# Minibinder edits against an unannotated Nakamurella antarctica protein

Target (possibly one domain of the protein): MAGTWDGAKAGTLFEQALTAVGGKVDAVLAPNDNNAANIITILDKNGLKVPVSGQDASPAGLQNVLLGKQTTTVWKPYTLIATAASDLAIALLNGETPTADKALADGTPYIAVTPNSVGQAQVKDVVAAGDASYDEVCTAAVKAACDEFGVTA

Starting binder, 70 residues: QKKNIIIIGFDDDDIEDAKDLAKGFAEELLSDEQLEKFEPGFKAIVAKAESAKELLEDFAELLRDILSSN

The predicted pose of the binder on its target:
Amino acid sequence: MAGTWDGAKAGTLFEQALTAVGGKVDAVLAPNDNNAANIITILDKNGLKVPVSGQDASPAGLQNVLLGKQTTTVWKPYTLIATAASDLAIALLNGETPTADKALADGTPYIAVTPNSVGQAQVKDVVAAGDASYDEVCTAAVKAACDEFGVTA
Amino acid sequence: QKKNIIIIGFDDDDIEDAKDLAKGFAEELLSDEQLEKFEPGFKAIVAKAESAKELLEDFAELLRDILSSN
């Protein structure tokens, strides 16, 4: 769980920080997609378009990335990891040679967990993995961006 | 020209989340040439940092330096 601040508080603190720099911001580091969405609303209200970070790969975060309002989110593909671990265990129990991307020095297979940075080009991977719903991401307002960046059902 | 990077809402205990987020943000934001300058500095920041706040403040300073060099 990234961040200790709810979205409304993050927005209030962002407005204070924006005032302190005279309305001139060049990038915003937000810890999660909820905080990023609140910050983006304030940026839009002030006519500003700057890079904004996020995390969680939530449907709202993925939409903001596709629309170019949010630069990145971070995705941890737990479903793919769980499936790969189950497949590996089943192969080993059946006495089969497992399919794995990694092996220890002694040849023992294992699965590496790597969080993925998601920009516009990577949103399709989150949806393809089943970790985000096509219908939740590609609403009417977002459909054109989904088509542009190859996000399909 | 100094770049203003605002950091909001991070928990100091979330250093690994902050690392993943900063790395991904730089990779999407910076050109390949800028990333070559970024990587050694970021590696040092990650090795030294003891909190998410420390990591992100040092990261923002590194970003400012790289973005200001053009």

The site centered on the target strand from Ala27 to Leu29, which paired with the binder's first strand. On one side lay a hydrophobic surface including target Phe14 and Ile39. On the other, the binder's first helix covered target Pro31 and Pro51 to Gln55, reaching toward Lys76 and Ser117.

All structures and binding effects here were computed, not measured. Each candidate was made from, and compared with, the best design so far, called the template. Edited positions always belong to the binder.

## Glu14, Glu20 and Trp59

With glutamate in place of both Asp14 and Asp20, and tryptophan in place of Phe59, predicted binding was reduced. Glu20 still lay against target Pro115 and Trp59 against target Leu29, while Glu14 had no lasting contact. The larger side chains found no new partners, and binder Ile5 lost its hold on the target strand. The starting design remained the template.

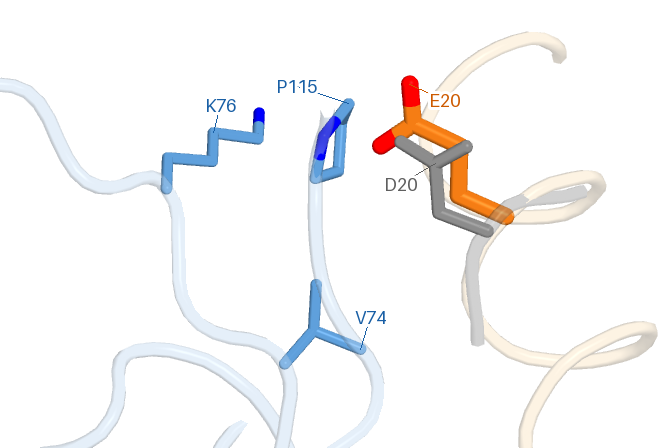
Glutamate in place of Asp20 near target Val74, Lys76 and Pro115, with the old side chain gray, the new one orange and target residues blue. Dashes in these pictures mark polar contacts in a single prediction; the discussion ignores those that don't recur across predictions.

## Gln4, Met13 and Ala24

Glutamine in place of Asn4, methionine in place of Asp13 and alanine in place of Gly24 improved predicted binding. Gln4 kept the strand pairing and traded contact with target Lys24 for Val25. Met13 reached target Pro31, where aspartate had made no stable contact. Ala24 settled against target Ser117, hydrogen bonding through its backbone. Added nonpolar contact and a steadier helix may both have helped, and all three edits entered the template.

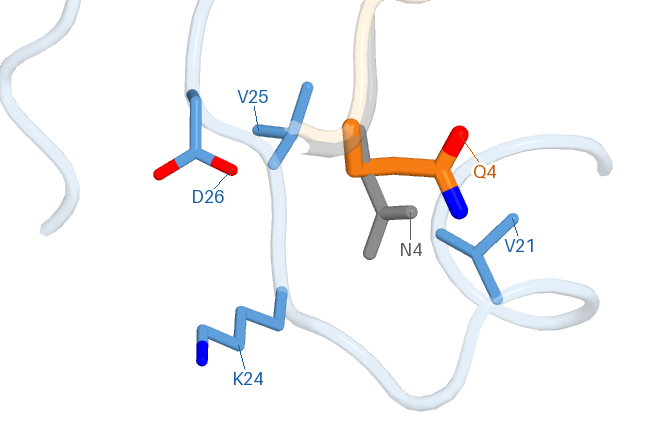
Glutamine in place of Asn4, beside target Val21, Lys24, Val25 and Asp26.

## Asn4 and Ser25

Asparagine in place of Gln4, with serine in place of Phe25, ranked far lower and gave no reliable model of the complex. Phe25 had filled a hollow lined by target Leu29, Pro51, Val52 and Ser53. Since the starting design had docked with Asn4, losing the ring was the likelier cause.

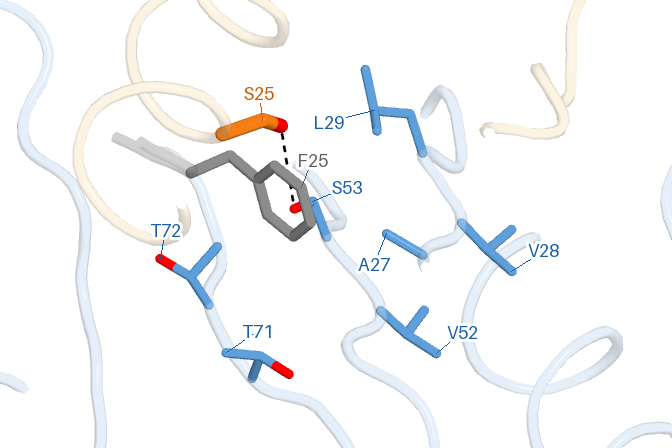
Serine in place of Phe25, near target Leu29, Val52, Ser53 and Thr71.

## Leu8 and Asn25

The candidate with leucine in place of Ile8 and asparagine in place of Phe25 scored far below the template. No binding mode could be assigned with confidence. Ile8 had nestled among target Ala10, Leu13, Phe14 and Ile39. Leucine preserved its hydrophobicity, whereas small, polar asparagine seemed a poor substitute for the ring at 25.

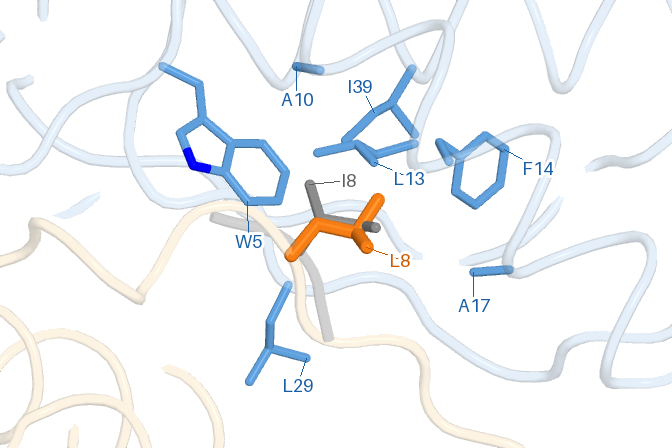
Leucine in place of Ile8, among target Ala10, Leu13, Phe14 and Ile39.

## Gln21 and Phe28

Glutamine in place of Leu21 and phenylalanine in place of Glu28 were together computed to be unfavorable. Gln21 gave up leucine's contact with target Pro31 and hydrogen bonded to target Ala30 and Ser53. Phe28 spread across more of the target, including Val118 and Gln122. The new bonds may not have repaid the cost of removing a polar group from water.

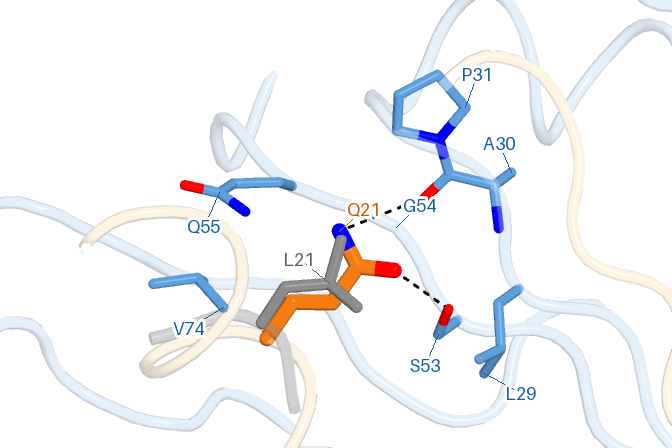
Glutamine in place of Leu21, near target Ala30, Pro31, Ser53 and Gly54.

## Val3, Asp5 and His24

Predicted binding fell sharply with valine in place of Lys3, aspartate in place of Ile5 and histidine in place of Ala24. The binder's placement became uncertain. Asp5 put a charge where isoleucine had covered target Ala27 and Leu29, and His24 added bulk near target Ser117. Either could have disrupted docking, as could removing lysine from beside target Asp26.

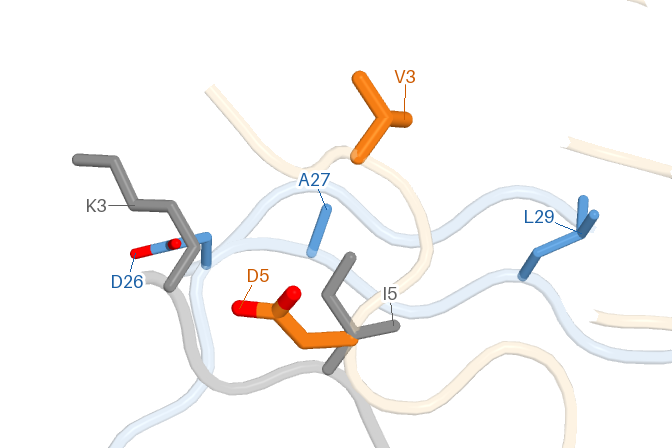
Aspartate in place of Ile5 and valine in place of Lys3, by target Asp26, Ala27 and Leu29.

## Met4 and Leu25

Methionine in place of Gln4, paired with leucine in place of Phe25, ranked far lower. The modelled complex was again unreliable. Leucine kept position 25 nonpolar, so the hollow may need a broad, flat ring as well, although Met4 could have contributed.

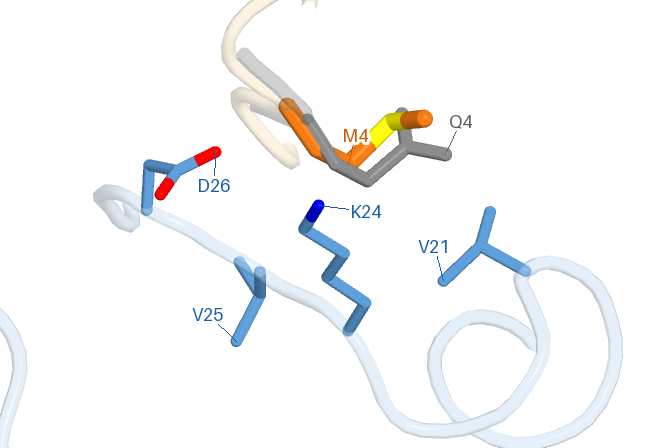
Methionine in place of Gln4, beside target Val21, Lys24, Val25 and Asp26.

## Leu5 and Arg20

Leucine in place of Ile5 and arginine in place of Asp20 greatly reduced predicted binding. Leu5 only grazed target Ala27 and no longer reached Leu29. In the template, Asp20 had formed a salt bridge with target Lys76, and arginine put a positive charge there instead. Repulsion and looser strand packing were both plausible causes.

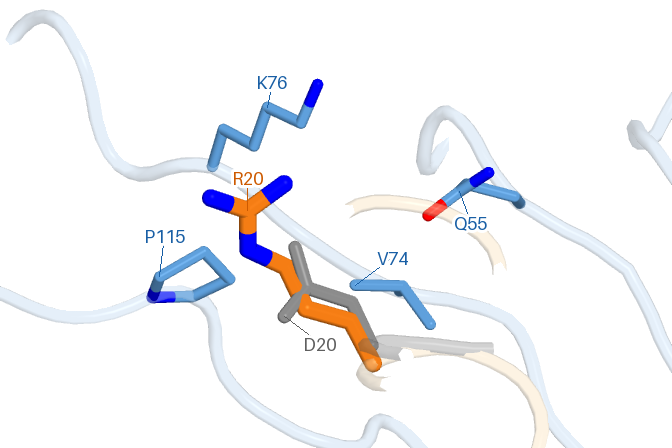
Arginine in place of Asp20, near target Gln55, Lys76 and Pro115.

## Ser4, Phe9 and Gln17

A candidate carrying serine in place of Gln4, phenylalanine in place of Gly9 and glutamine in place of Asp17 scored below the template. Ser4 kept the backbone bonds but lost contact with target Val21 and Val25. Phe9, like glycine, only brushed target Pro31. Neutral Gln17 gave up a salt bridge to target Lys76, which may have added to the cost.

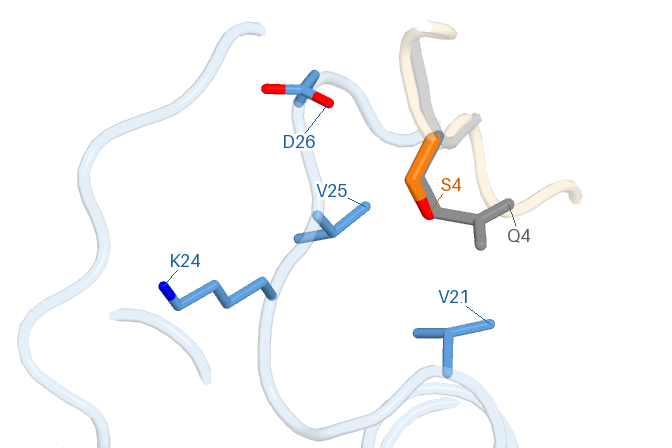
Serine in place of Gln4, beside target Val21, Val25 and Asp26.

## Ser13 and Ile60

With serine in place of Met13 and isoleucine in place of Ala60, the design ranked lower. Short Ser13 scarcely reached target Pro31. Ile60 gained contact with target Leu29, but binder Ile5 lost it, suggesting that the added bulk merely displaced existing packing.

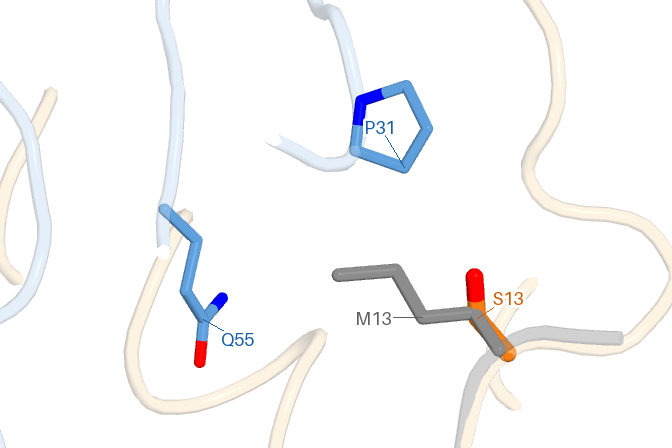
Serine in place of Met13, near target Pro31 and Gln55.

## Glu11 and Gln28

Glutamate in place of Asp11 and glutamine in place of Glu28 were computed to be favorable. Neither residue at 11 had a lasting target contact. Gln28 stayed against target Thr72 and Gly119, added Val118, and hydrogen bonded to target Ser117 and Gln122. An amide can donate hydrogen bonds as well as accept them, which may suit this polar edge better than a carboxylate or a phenyl ring. Both edits were carried into the template.

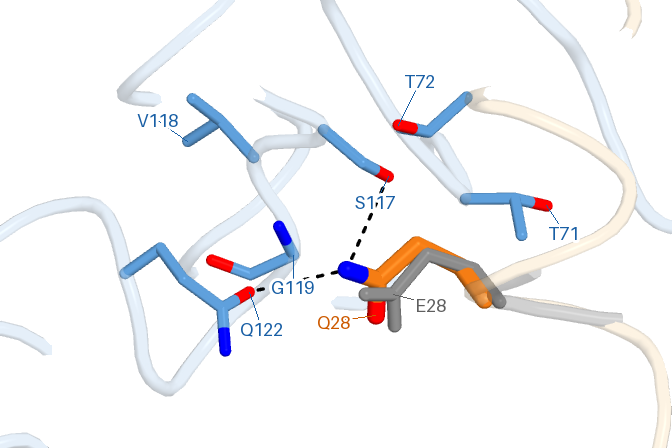
Glutamine in place of Glu28, among target Thr72, Ser117, Val118, Gly119 and Gln122.

## Pro3, Pro7 and Asp68

Proline in place of both Lys3 and Ile7, with aspartate in place of Ser68, scored far below the template. The prolines retained contact with target Asp26 and Leu29, respectively, and position 68 stayed off the interface. The contacts did not explain the drop, but proline lacks a backbone NH and may have weakened the binder's strand.

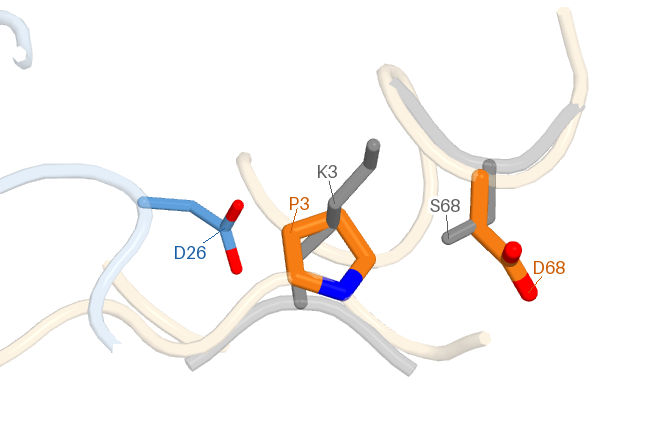
Proline in place of Lys3 and aspartate in place of Ser68, with target Asp26.

## Val8 and His21

Predicted binding was reduced by valine in place of Ile8 together with histidine in place of Leu21. The shorter Val8 lost target Leu13. His21 kept target Pro31 and hydrogen bonded to target Ala30, Ser53 and Gln55, while binder Asp17 lost its bond to Gln55. As with glutamine, extra polar bonds at 21 did not come with a better rank.

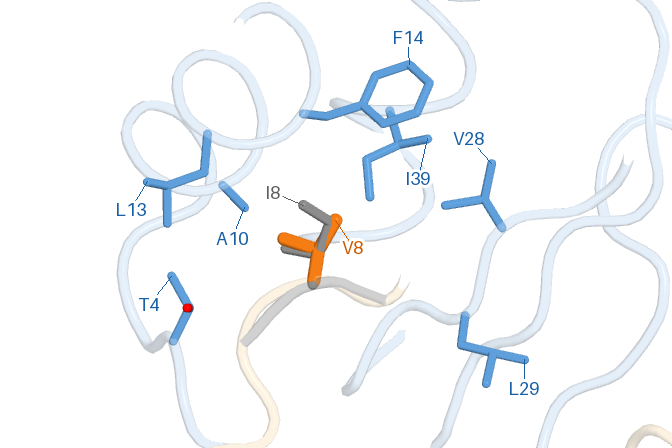
Valine in place of Ile8, near target Ala10, Leu13, Phe14 and Ile39.

## Pro7 and Gly12

Proline in place of Ile7 and glycine in place of Asp12 ranked lower. Pro7 still touched target Leu29, and position 12 remained marginal to the interface. Binder Glu11 even gained a backbone bond to target Thr4, so strand strain or a looser loop seemed likelier causes than lost contacts.

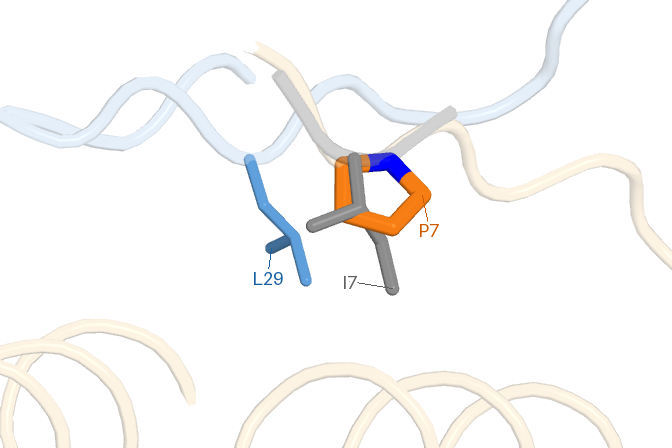
Proline in place of Ile7, beside target Leu29.

## Pro7, Gly11 and Gln21

Combining proline in place of Ile7, glycine in place of Glu11 and glutamine in place of Leu21 was computed to be strongly unfavorable. Gly11 stayed clear of the target, and Gln21 again exchanged nonpolar packing for hydrogen bonds. Binder Gln4 lost target Val25 and binder Ile6 lost target Phe14, consistent with a disturbed strand.

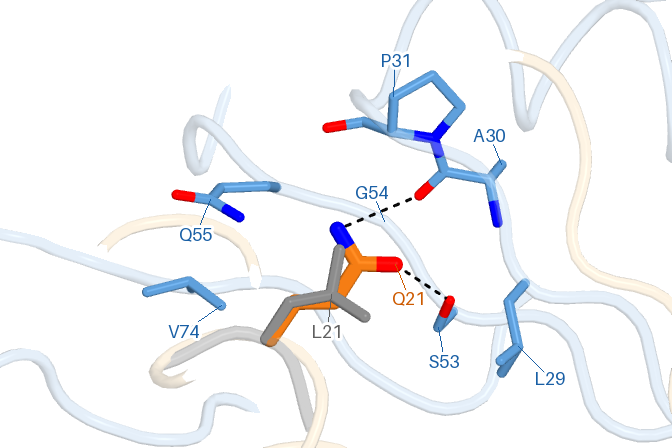
Glutamine in place of Leu21, near target Ala30, Pro31, Ser53 and Gly54.

## Tyr3 and Gln24

Tyrosine in place of Lys3 and glutamine in place of Ala24 ranked far below the template. Tyr3 stayed against target Asp26, without lysine's positive charge. Gln24 added hydrogen bonds to target Pro115 and Ser117, but binder Asp20 lost its salt bridge and Asp17 its bond to target Gln55. The longer side chain may have nudged the helix out of position.

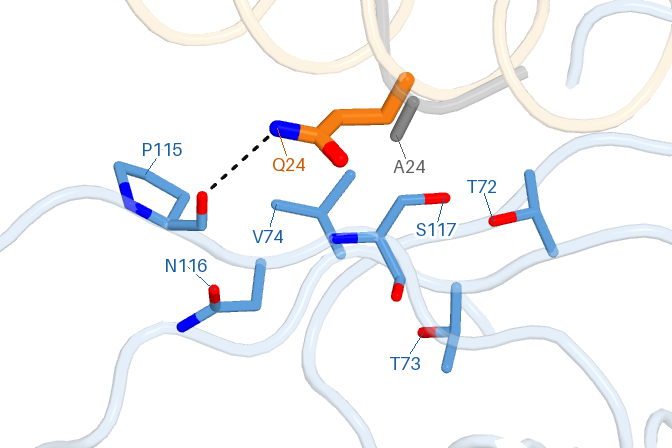
Glutamine in place of Ala24, near target Val74, Pro115, Asn116 and Ser117.

## Met5 and Asn11

With methionine in place of Ile5 and asparagine in place of Glu11, predicted binding was reduced. Met5 still covered target Ala27 and Leu29, and Asn11 found no partner, so the contacts offered no explanation. Isoleucine's stronger preference for strands was one possibility.

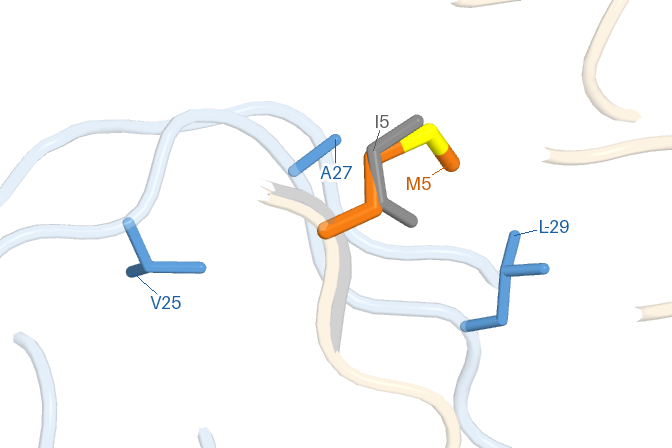
Methionine in place of Ile5, by target Val25, Ala27 and Leu29.

## Met8, Val11 and Tyr25

Methionine in place of Ile8, valine in place of Glu11 and tyrosine in place of Phe25 scored below the template. Met8 traded target Ala10 for Trp5, and Val11 stayed off the interface. Tyr25 kept the ring's contacts and hydrogen bonded to the backbone of target Val28 and Pro51. Unlike the candidates without a ring at 25, this one still docked, though burying a hydroxyl may have carried a cost.

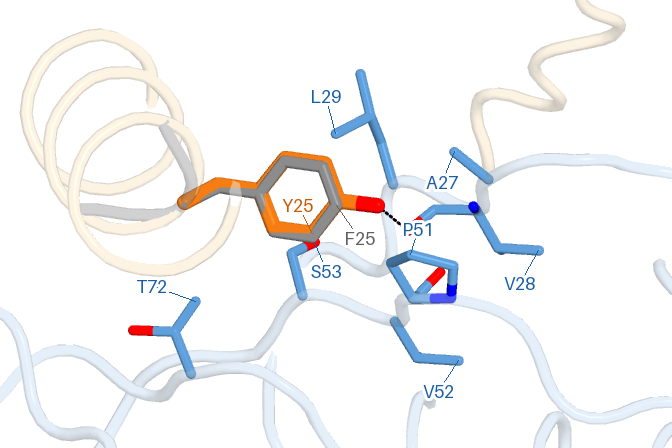
Tyrosine in place of Phe25, among target Val28, Leu29, Pro51, Val52 and Ser53.

## The final design

The best design overall carried Gln4, Glu11, Met13, Ala24 and Gln28. It ranked higher than the start, and its interface was predicted with confidence.

Final binder: QKKQIIIIGFEDMDIEDAKDLAKAFAEQLLSDEQLEKFEPGFKAIVAKAESAKELLEDFAELLRDILSSN

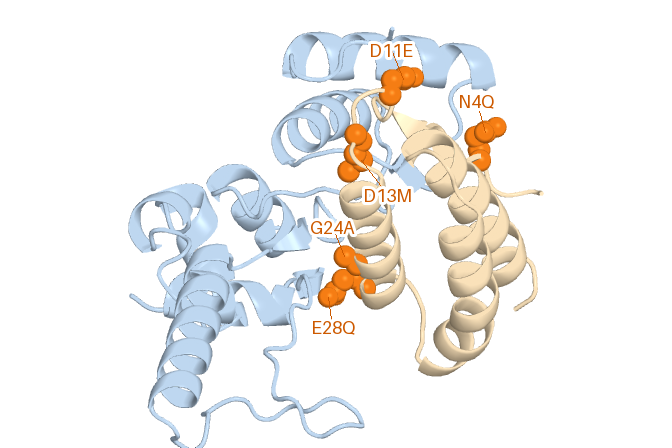
The final complex, with the target pale blue, the binder pale orange and side chains that differ from the start as orange spheres.

## What the target wants from a binder

Because edits always came in groups, preferences at single positions were inferences. The predictions favored an unbroken binder strand paired with target Asp26 to Leu29, with glutamine at 4 and isoleucines from 5 to 8 covering the hydrophobic surfaces on both sides.

Along the helix, they favored phenylalanine at 25 in the hollow by target Leu29 and Pro51, and leucine at 21 against target Pro31, joined there by methionine from loop position 13. Aspartates at 17 and 20 complemented target Lys76, a small alanine fitted at 24, and glutamine at 28 bonded to target Ser117 and Gln122.

Candidates ranked lower with proline in the strand, no ring at 25, polar residues at 21, bulk at 24 or a positive charge facing target Lys76. Extra hydrogen bonds were no guarantee of better predicted binding, especially where they replaced nonpolar packing.